Interviewer: The starting design is a 63-residue minibinder against a DUF192 domain-containing protein from Flavobacteriaceae.

Target: MKFAYICLLSLVLIACKDEPKPSISVEEPQFKKEAEAYLVKATGDTLTSLDLEIADDEYQRQTGLMYRNSMQDNQGMLFVFPDEQLRSFYMKNTRIPLDLLFLDENYKIVDFQEDVKPMSEASLPSKVPAKFVLELNAKQSEALQLEIGDYLLLKD

Binder: MEKKYTYKEARKIVKNFFEEFGGGGFRSEKLKKILENEEPESKEDEKLINKLLKRVLEFLEKQ

The two are predicted to dock like this:
């Protein structure tokens, strides 16, 4: 049984005489669950729950979800800023298509950038000052029918 | 942690890192302005660049 696996592996290695050289790749950062939250309609109806990774220092905010290959639909990254200001994001080195939700100091959605293109260096500004930005997989805002005034509620 | 880099060296490393590897996140006009200057305008700017350098070097060492 294990002997058969060794023979198969050896045969593959012999057949790969011209195997391509491995490309230099950045080690993929792993998702870190640091918080739980709900997405809630302005009416108070809970839409879904999320596991969140938090970007709350300058390095984390500058790197975001870079070099990640996937994220689950119940996962997101919450960017935390010290104040409410117009924010601008981009998708440089970001492989996951995303929705960006701009949140005010009360966690209310005030603006969107939906279905943003991976690897794009184009600026993605908020039209309204935001204290938080929530990144979700692309099209989650549409699937959940999120609207301005819906909000994120952090769990204790 | 002992700093081994001059400000000019730290700035250049951090600037080049974000130009090459950074992105997928917040595009800070404040940080861009700090990185465009060869000298820090404040002690706070210098501290920020030194903190970023530490995180950048840690990332690069893992690769």
């Amino acid at each position: 049984m294990k002997f058969a696996y060794i023979c198969l592996l050896s045969l593959v290695l012999i057949a790969c005489k011209d195997e391509p050289k491995p490309s230099i790749s950045v080690e993929e950062p792993q998702f870190k669950k640091e918080a739980e939250a709900y997405l809630v309609k302005a009416t108070g109806d809970t839409l879904t729950s999320l596991d969140l990774e938090i970007a709350d220092d300058e390095y984390q905010r500058q790197t975001g979800l870079m070099y990640r290959n996937s994220m689950q639909d119940n996962q997101g990254m919450l960017f935390v800023f010290p104040d409410e200001q117009l924010r601008s994001f981009y998708m440089k080195n970001t492989r996951i298509p995303l929705d960006l939700l701009f949140l005010d100091e009360n966690y209310k959605i005030v603006d969107f950038q939906e279905d943003v293109k991976p690897m794009s260096e184009a600026s993605l500004p908020s039209k309204v000052p935001a204290k938080f930005v929530l990144e979700l997989n692309a099209k989650q805002s549409e699937a959940l029918q999120l609207e301005i005034g819906d909000y994120l509620l952090l769990k204790d | 942690m002992e700093k081994k880099y001059t400000y000019k060296e730290a700035r250049k490393i951090v600037k080049n890192f974000f130009e090459e590897f950074g992105g997928g996140g917040f595009r800070s006009e404040k940080l861009k302005k700090i990185l465009e200057n060869e000298e820090p305008e404040s002690k706070e700017d210098e501290k920020l660049i030194n903190k970023l350098l530490k995180r950048v070097l840690e990332f690069l060492e893992k690769q």

How does it sit?

Designer: Every structure and binding effect here is a computational prediction, with nothing measured. The binder's loop from Gly22 to Arg27 forms backbone hydrogen bonds with target residues including Arg61, Gln62, Ser88 and Tyr90. Its first and third helices lie against the target around Tyr59.

Interviewer: Does changing binder Phe59 to Ile leave affinity intact?

Designer: No, predicted affinity drops sharply. Phe59, on the third helix, rests against target Val26 and Met66, and the mutant has no reliable bound position. A smaller, branched side chain may cover that patch poorly.

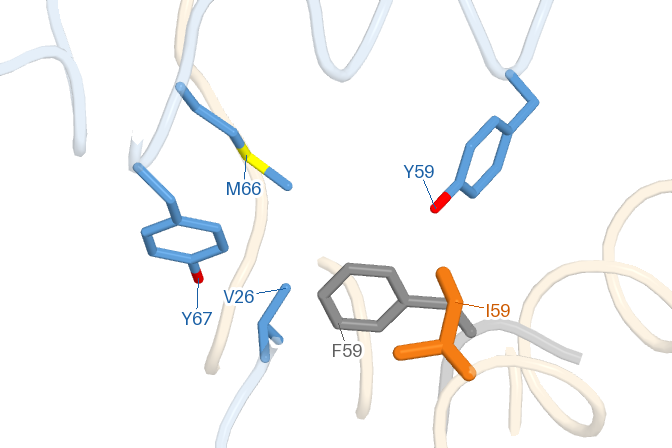
Binder Phe59 to Ile, with the old side chain gray, the new one orange, and target Val26, Met66 and Tyr67 blue. Only one of the repeated predictions is pictured each time, with dashes for its possible hydrogen bonds; the discussion ignores those that don't recur across predictions.

Interviewer: Is binding lost with binder Arg55 to Lys?

Designer: Yes, predicted binding declines. Arg55, on the same helix, forms a salt bridge with target Asp57 and leans on target Tyr59. Lysine keeps the charge, yet placement becomes uncertain, suggesting that arginine's reach or flat tip matters too.

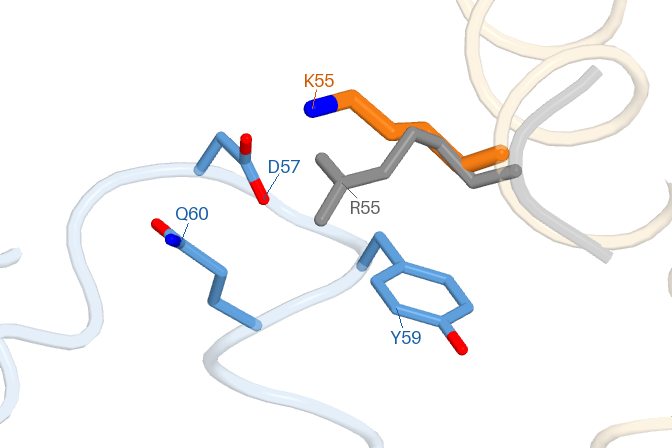
Binder Arg55 to Lys, beside target Asp57 and Tyr59.

Interviewer: With binder Gly22 to Asn and Gly25 to Trp, is binding tighter or looser?

Designer: Much looser, the predictions say. These glycines bond through their backbones to target Asn93 and Tyr90, respectively, and no convincing complex emerges without them. Side chains may crowd the loop, but either change could be responsible.

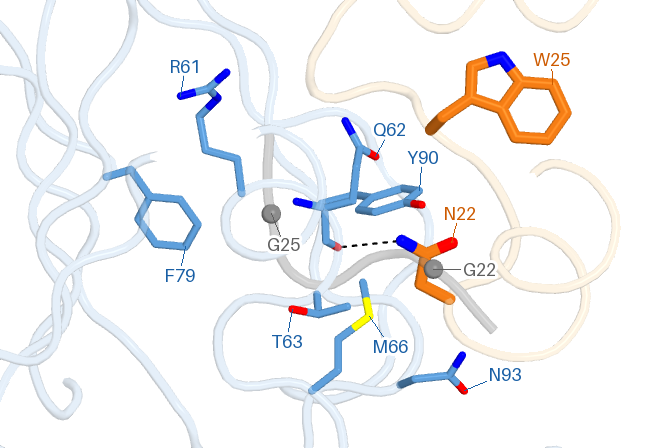
Binder Gly22 to Asn and Gly25 to Trp, near target Tyr90 and Asn93.

Interviewer: Is binder Arg55 to Trp likely to gain or lose affinity?

Designer: It is predicted to lose a great deal. Tryptophan offers a flat surface but cannot form the salt bridge to target Asp57, which may be why the mutant finds no clear seat.

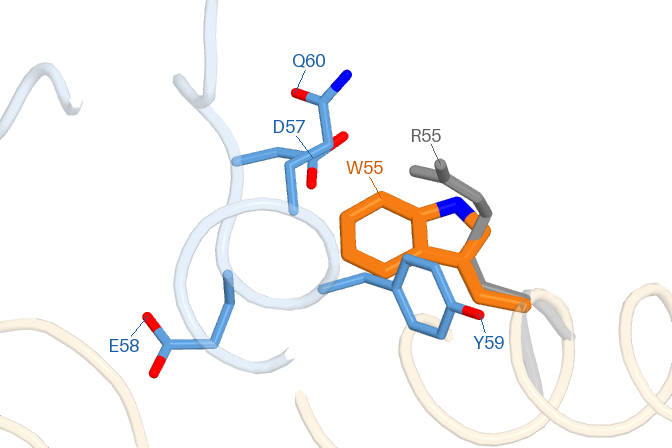
Binder Arg55 to Trp, overlaid on the earlier pose near target Asp57 and Tyr59.

Interviewer: Does binder Phe17 to Asn improve recognition?

Designer: No, predicted recognition worsens greatly. Phe17, on the first helix, contacts target Tyr59. A small polar amide probably cannot replace that ring contact, and the mutant's position is unresolved.

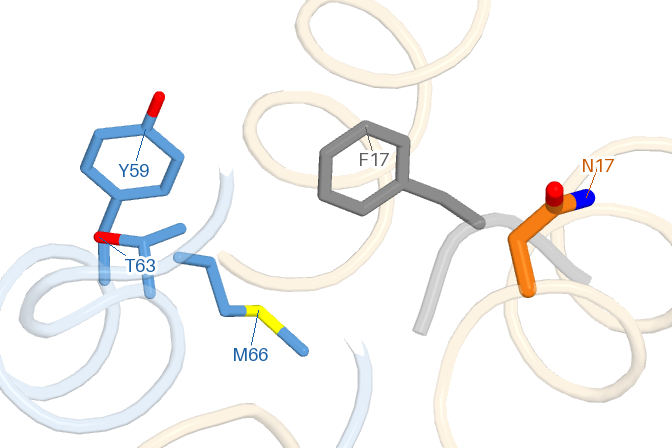
Binder Phe17 to Asn, near target Tyr59, Thr63 and Met66.

Interviewer: What is the expected affinity change for binder Phe26 to Val?

Designer: A predicted increase, making this the running best. Both loop residues touch target Arg61, Phe81 and Phe89, with backbone bonds to target Arg61 and Gln62, so the contacts don't explain the gain.

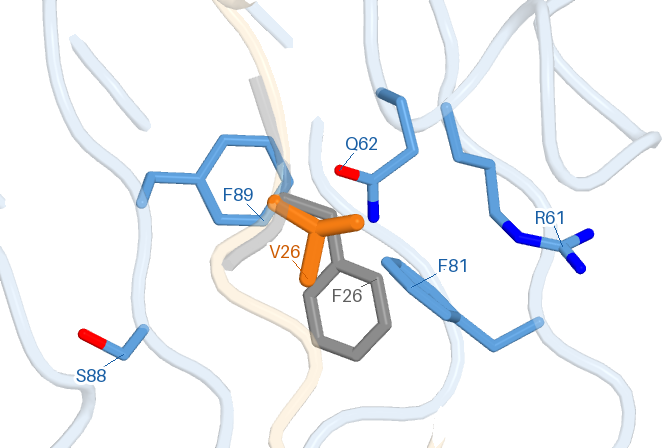
Binder Phe26 to Val near target Arg61, Phe81 and Phe89, with the old binder overlaid on the new pose.

Interviewer: Do binder Phe21 to Leu and Arg27 to Leu preserve affinity?

Designer: No, computed affinity falls steeply, with no dependable docking. Phe21 lies against target Ile24, Val26 and Tyr67, while Arg27 hydrogen-bonds to target Ser123 and the Glu121 backbone. Leucine supplies neither the ring nor the polar tip, and either loss could matter.

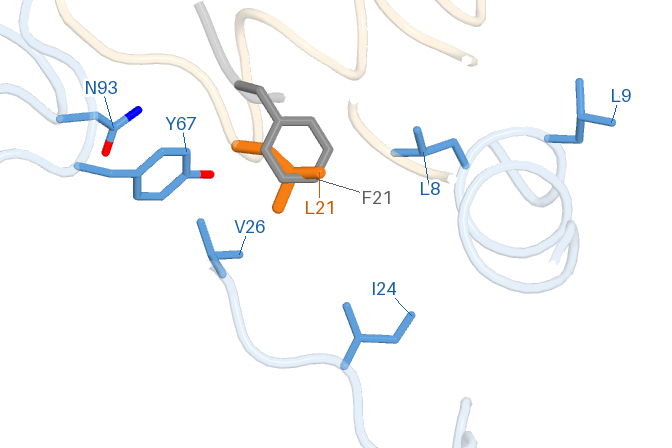
Binder Phe21 to Leu, near target Ile24, Val26 and Tyr67.

Interviewer: Is binding lost with binder Phe21 to Lys and Gly24 to Asn?

Designer: Yes, modelled binding declines. Lys21 still touches target Tyr67 but loses target Ile24 and Val26. Asn24 adds hydrogen bonds to target Glu135 and the Leu65 backbone, while trading backbone bonds with target Tyr90 and Lys92 for one with Thr63. The new contacts apparently don't repay the losses.

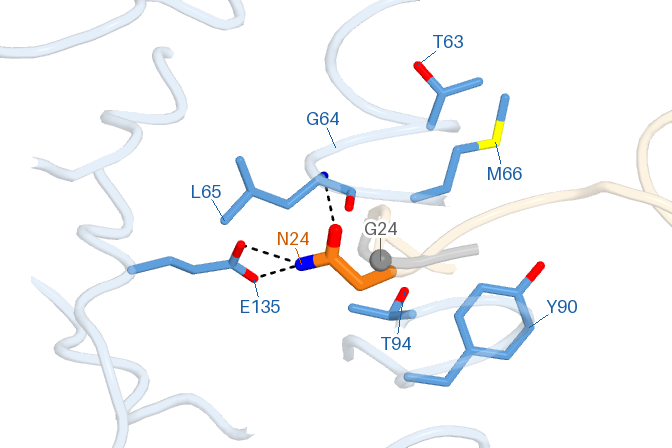
Binder Gly24 to Asn, near target Thr63, Leu65 and Glu135.

Interviewer: With binder Gly22 to Asn and Gln63 to Ile, is binding tighter or looser than in the running best?

Designer: Far looser by prediction, with no settled placement. Isoleucine cannot make terminal Gln63's side-chain bond to the backbone of target Glu27, and asparagine may distort the loop near target Asn93. Neither change is tested alone.

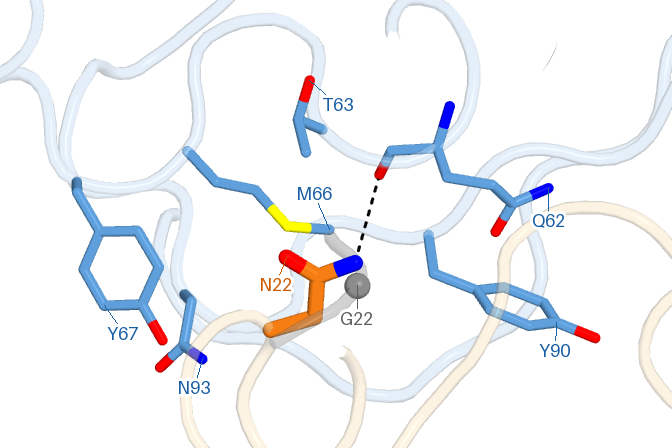
Binder Gly22 to Asn, near target Tyr67 and Asn93.

Interviewer: Would binder Arg27 to Met gain or lose affinity?

Designer: A large loss is expected. Arg27 lies along target Ser88 and Tyr90 and bonds to target Glu121 and Ser123. Methionine is long but lacks those hydrogen-bond donors, and the complex becomes uncertain, so the polar tip probably matters.

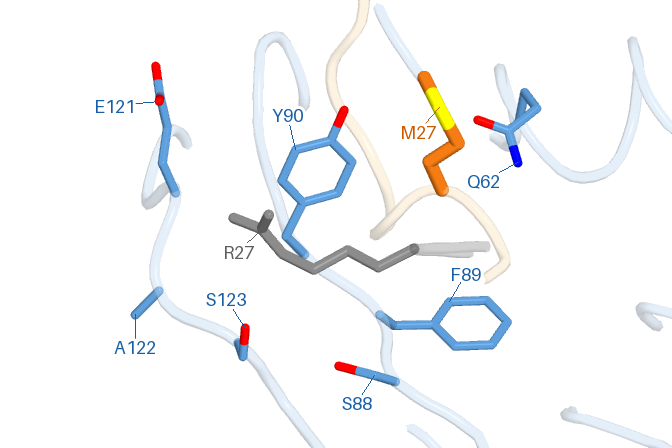
Binder Arg27 to Met, overlaid on the earlier pose near target Tyr90, Glu121 and Ser123.

Interviewer: Do binder Lys3 to Trp and Val26 to Tyr improve recognition?

Designer: Yes, predicted recognition improves greatly, and both carry forward. Lys3 has no steady contact, and Trp3 only grazes target Met1. Tyr26 keeps valine's partners, target Arg61, Phe81 and Phe89. Nearby, binder Arg27 gains contact with target Phe89, binder Gly23 switches its bond from target Gln62 to Asn93, and binder Gly24 lets go of target Lys92. The loop may sit better, but neither change earns sole credit.

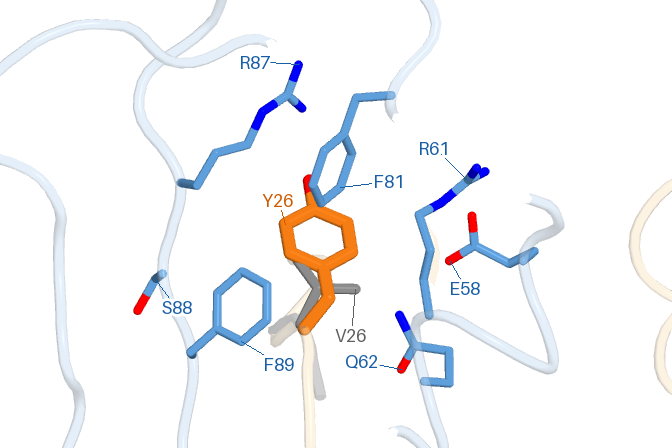
Binder Val26 to Tyr, near target Arg61, Phe81 and Phe89.

Interviewer: What affinity change is expected for binder Asn50 to Phe?

Designer: None to speak of is predicted, so Asn50 stays. Neither residue at this third-helix position makes lasting contact with the target.

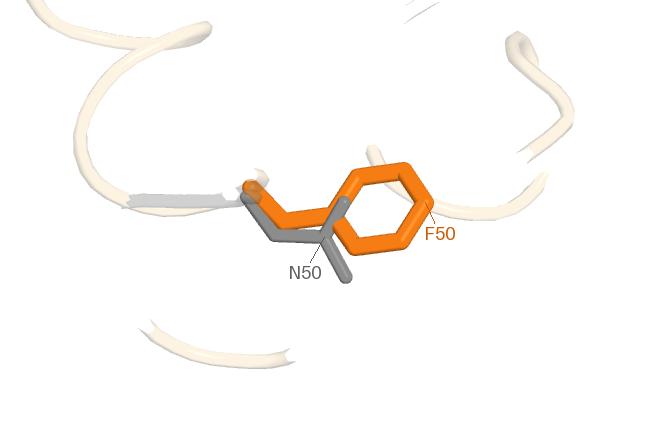
Binder Asn50 to Phe, with the old binder overlaid on the new pose and no target residue nearby.

Interviewer: Do binder Gly25 to Phe and Arg55 to Gln leave affinity intact?

Designer: No, computed affinity drops heavily. Phe25 adds packing against target Tyr90, but the binder shifts and its Gly22 and Gly23 lose their bonds to target Asn93. Gln55 replaces the salt bridge to target Asp57 with a hydrogen bond. Both changes may contribute.

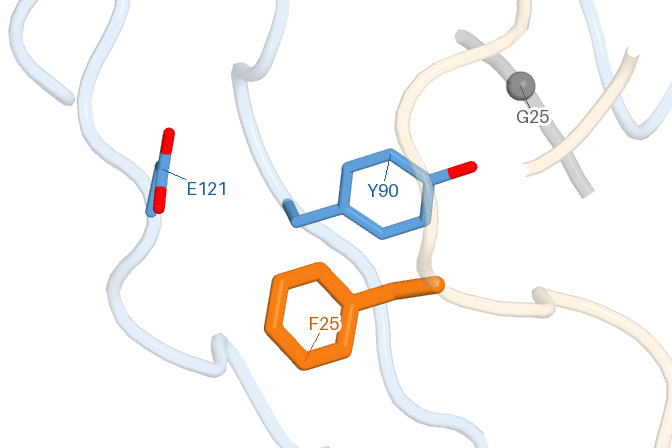
Binder Gly25 to Phe near target Tyr90 and Glu121, with the old binder overlaid on the new pose.

Interviewer: Is binding lost with binder Phe21 to Ile and Gly24 to Ser?

Designer: No, predicted binding increases, and both join the running best. Position 21 by now makes only backbone bonds, and isoleucine keeps the one to target Tyr67 while losing Asn93. Ser24 touches target Met66, adds a backbone bond to target Thr63, and uses its hydroxyl to reach target Thr94 and the Tyr90 and Lys92 backbones. A small polar group plausibly suits this spot, though its effect isn't isolated.

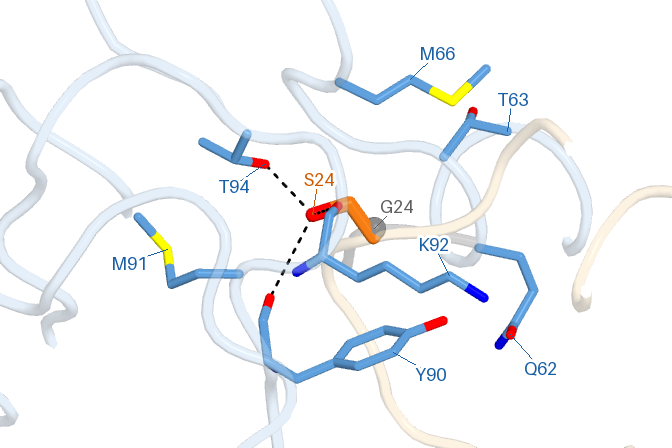
Binder Gly24 to Ser, near target Tyr90, Lys92 and Thr94.

Interviewer: Do binder Leu48 to Arg and Leu52 to Asn tighten or loosen binding?

Designer: They are predicted to loosen it. Both third-helix leucines rest on target Glu58. Arg48 adds a salt bridge to it and Asn52 a hydrogen bond, but Leu52's packing against target Glu58 and Tyr59 disappears. Polar bonds compete with water and may not make up for that.

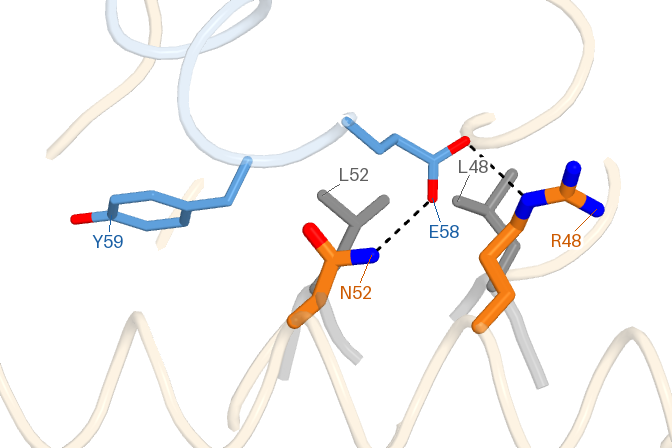
Binder Leu48 to Arg and Leu52 to Asn, beside target Glu58 and Tyr59.

Interviewer: Are binder Gly25 to Trp and Tyr26 to His likely to raise or lower affinity?

Designer: Expected affinity is much lower, with no trustworthy bound arrangement. Tryptophan may disrupt glycine's backbone pairing with target Tyr90, and the more polar histidine may suit target Phe81 and Phe89 poorly.

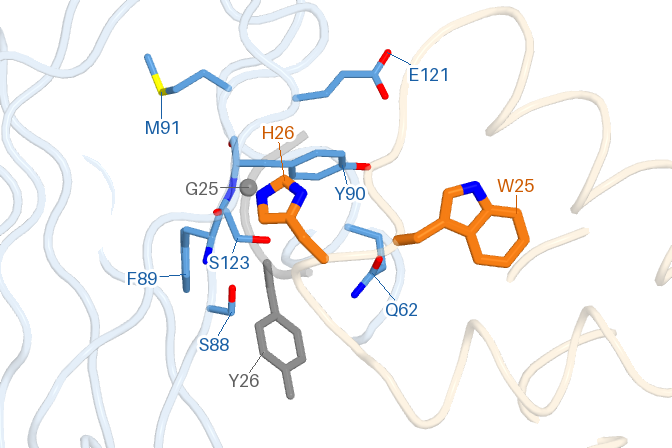
Binder Gly25 to Trp and Tyr26 to His, overlaid on the earlier pose near target Phe89 and Tyr90.

Interviewer: Does binder Asn16 to Arg improve recognition?

Designer: No, predicted recognition is about the same, so it isn't kept. Asn16, on the first helix, has no steady partner, and arginine reaches target Leu13 without evident benefit.

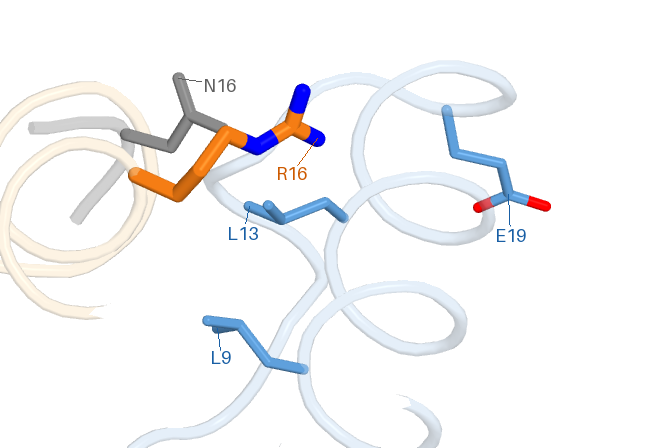
Binder Asn16 to Arg, near target Leu9, Leu13 and Glu19.

Interviewer: What affinity change is expected for binder Lys12 to Glu?

Designer: Essentially none is predicted, and Lys12 stays. Neither residue holds a target contact, which probably explains why this first-helix position tolerates a charge reversal.

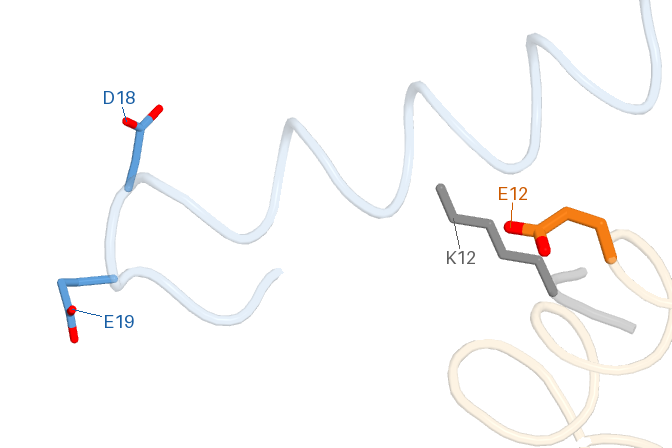
Binder Lys12 to Glu, with target Asp18 and Glu19.

Interviewer: Do binder Arg55 to Leu and Phe59 to Lys leave affinity intact?

Designer: No, predicted affinity plunges, and no clear complex emerges. Leucine cannot form the salt bridge with target Asp57, and lysine puts a charge where the ring meets target Val26, Met66 and Tyr67. Either could be costly.

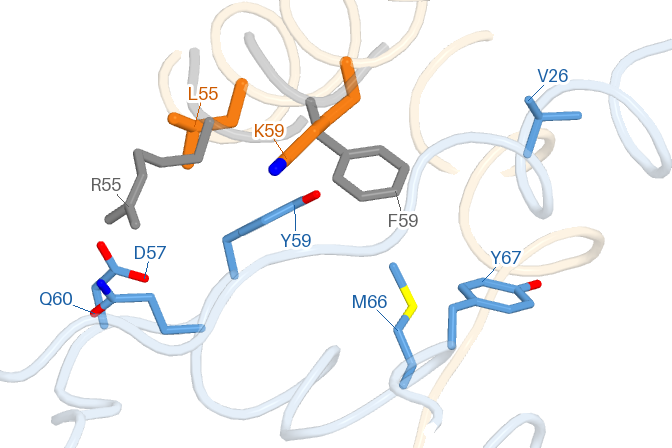
Binder Arg55 to Leu and Phe59 to Lys, near target Val26, Asp57 and Met66.

Interviewer: Which design is best overall?

Designer: The binder carrying Lys3 to Trp, Phe21 to Ile, Gly24 to Ser and Phe26 to Tyr. It is predicted to bind far better than the start, with a confidently modelled interface.

Its sequence: MEWKYTYKEARKIVKNFFEEIGGSGYRSEKLKKILENEEPESKEDEKLINKLLKRVLEFLEKQ

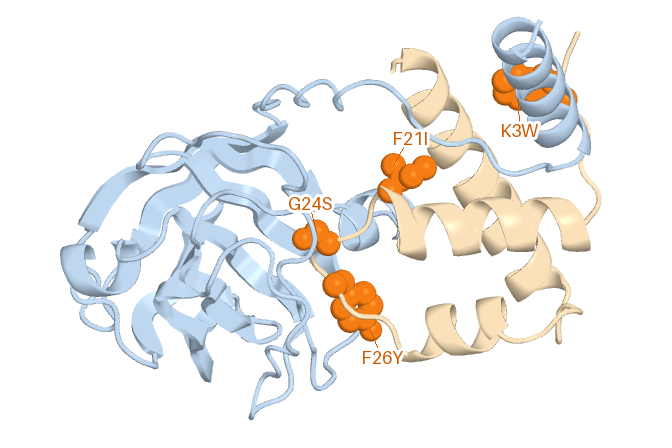
The final complex, with the target pale blue, the binder pale orange, and side chains that differ from the start as orange spheres.

Interviewer: What does this target want from a binder?

Designer: The predictions favor a loop whose backbone pairs with the target's. That means glycine at binder positions 22 and 25, Tyr26 against target Arg61, Phe81 and Phe89, a small polar Ser24, and Arg27 reaching target Glu121 and Ser123. The evidence for the glycines, serine and tyrosine comes from paired changes, and a ring at 26 is no guarantee, since valine beats phenylalanine there.

On the binder's helices, they favor Arg55 opposite target Asp57, Phe59 against target Val26 and Met66, and leucines at 48 and 52 beside target Glu58. Binder Phe17 matters too, at least in the starting pose. They disfavor bulk at binder position 25, replacing either interface arginine, and trading nonpolar packing for polar contacts.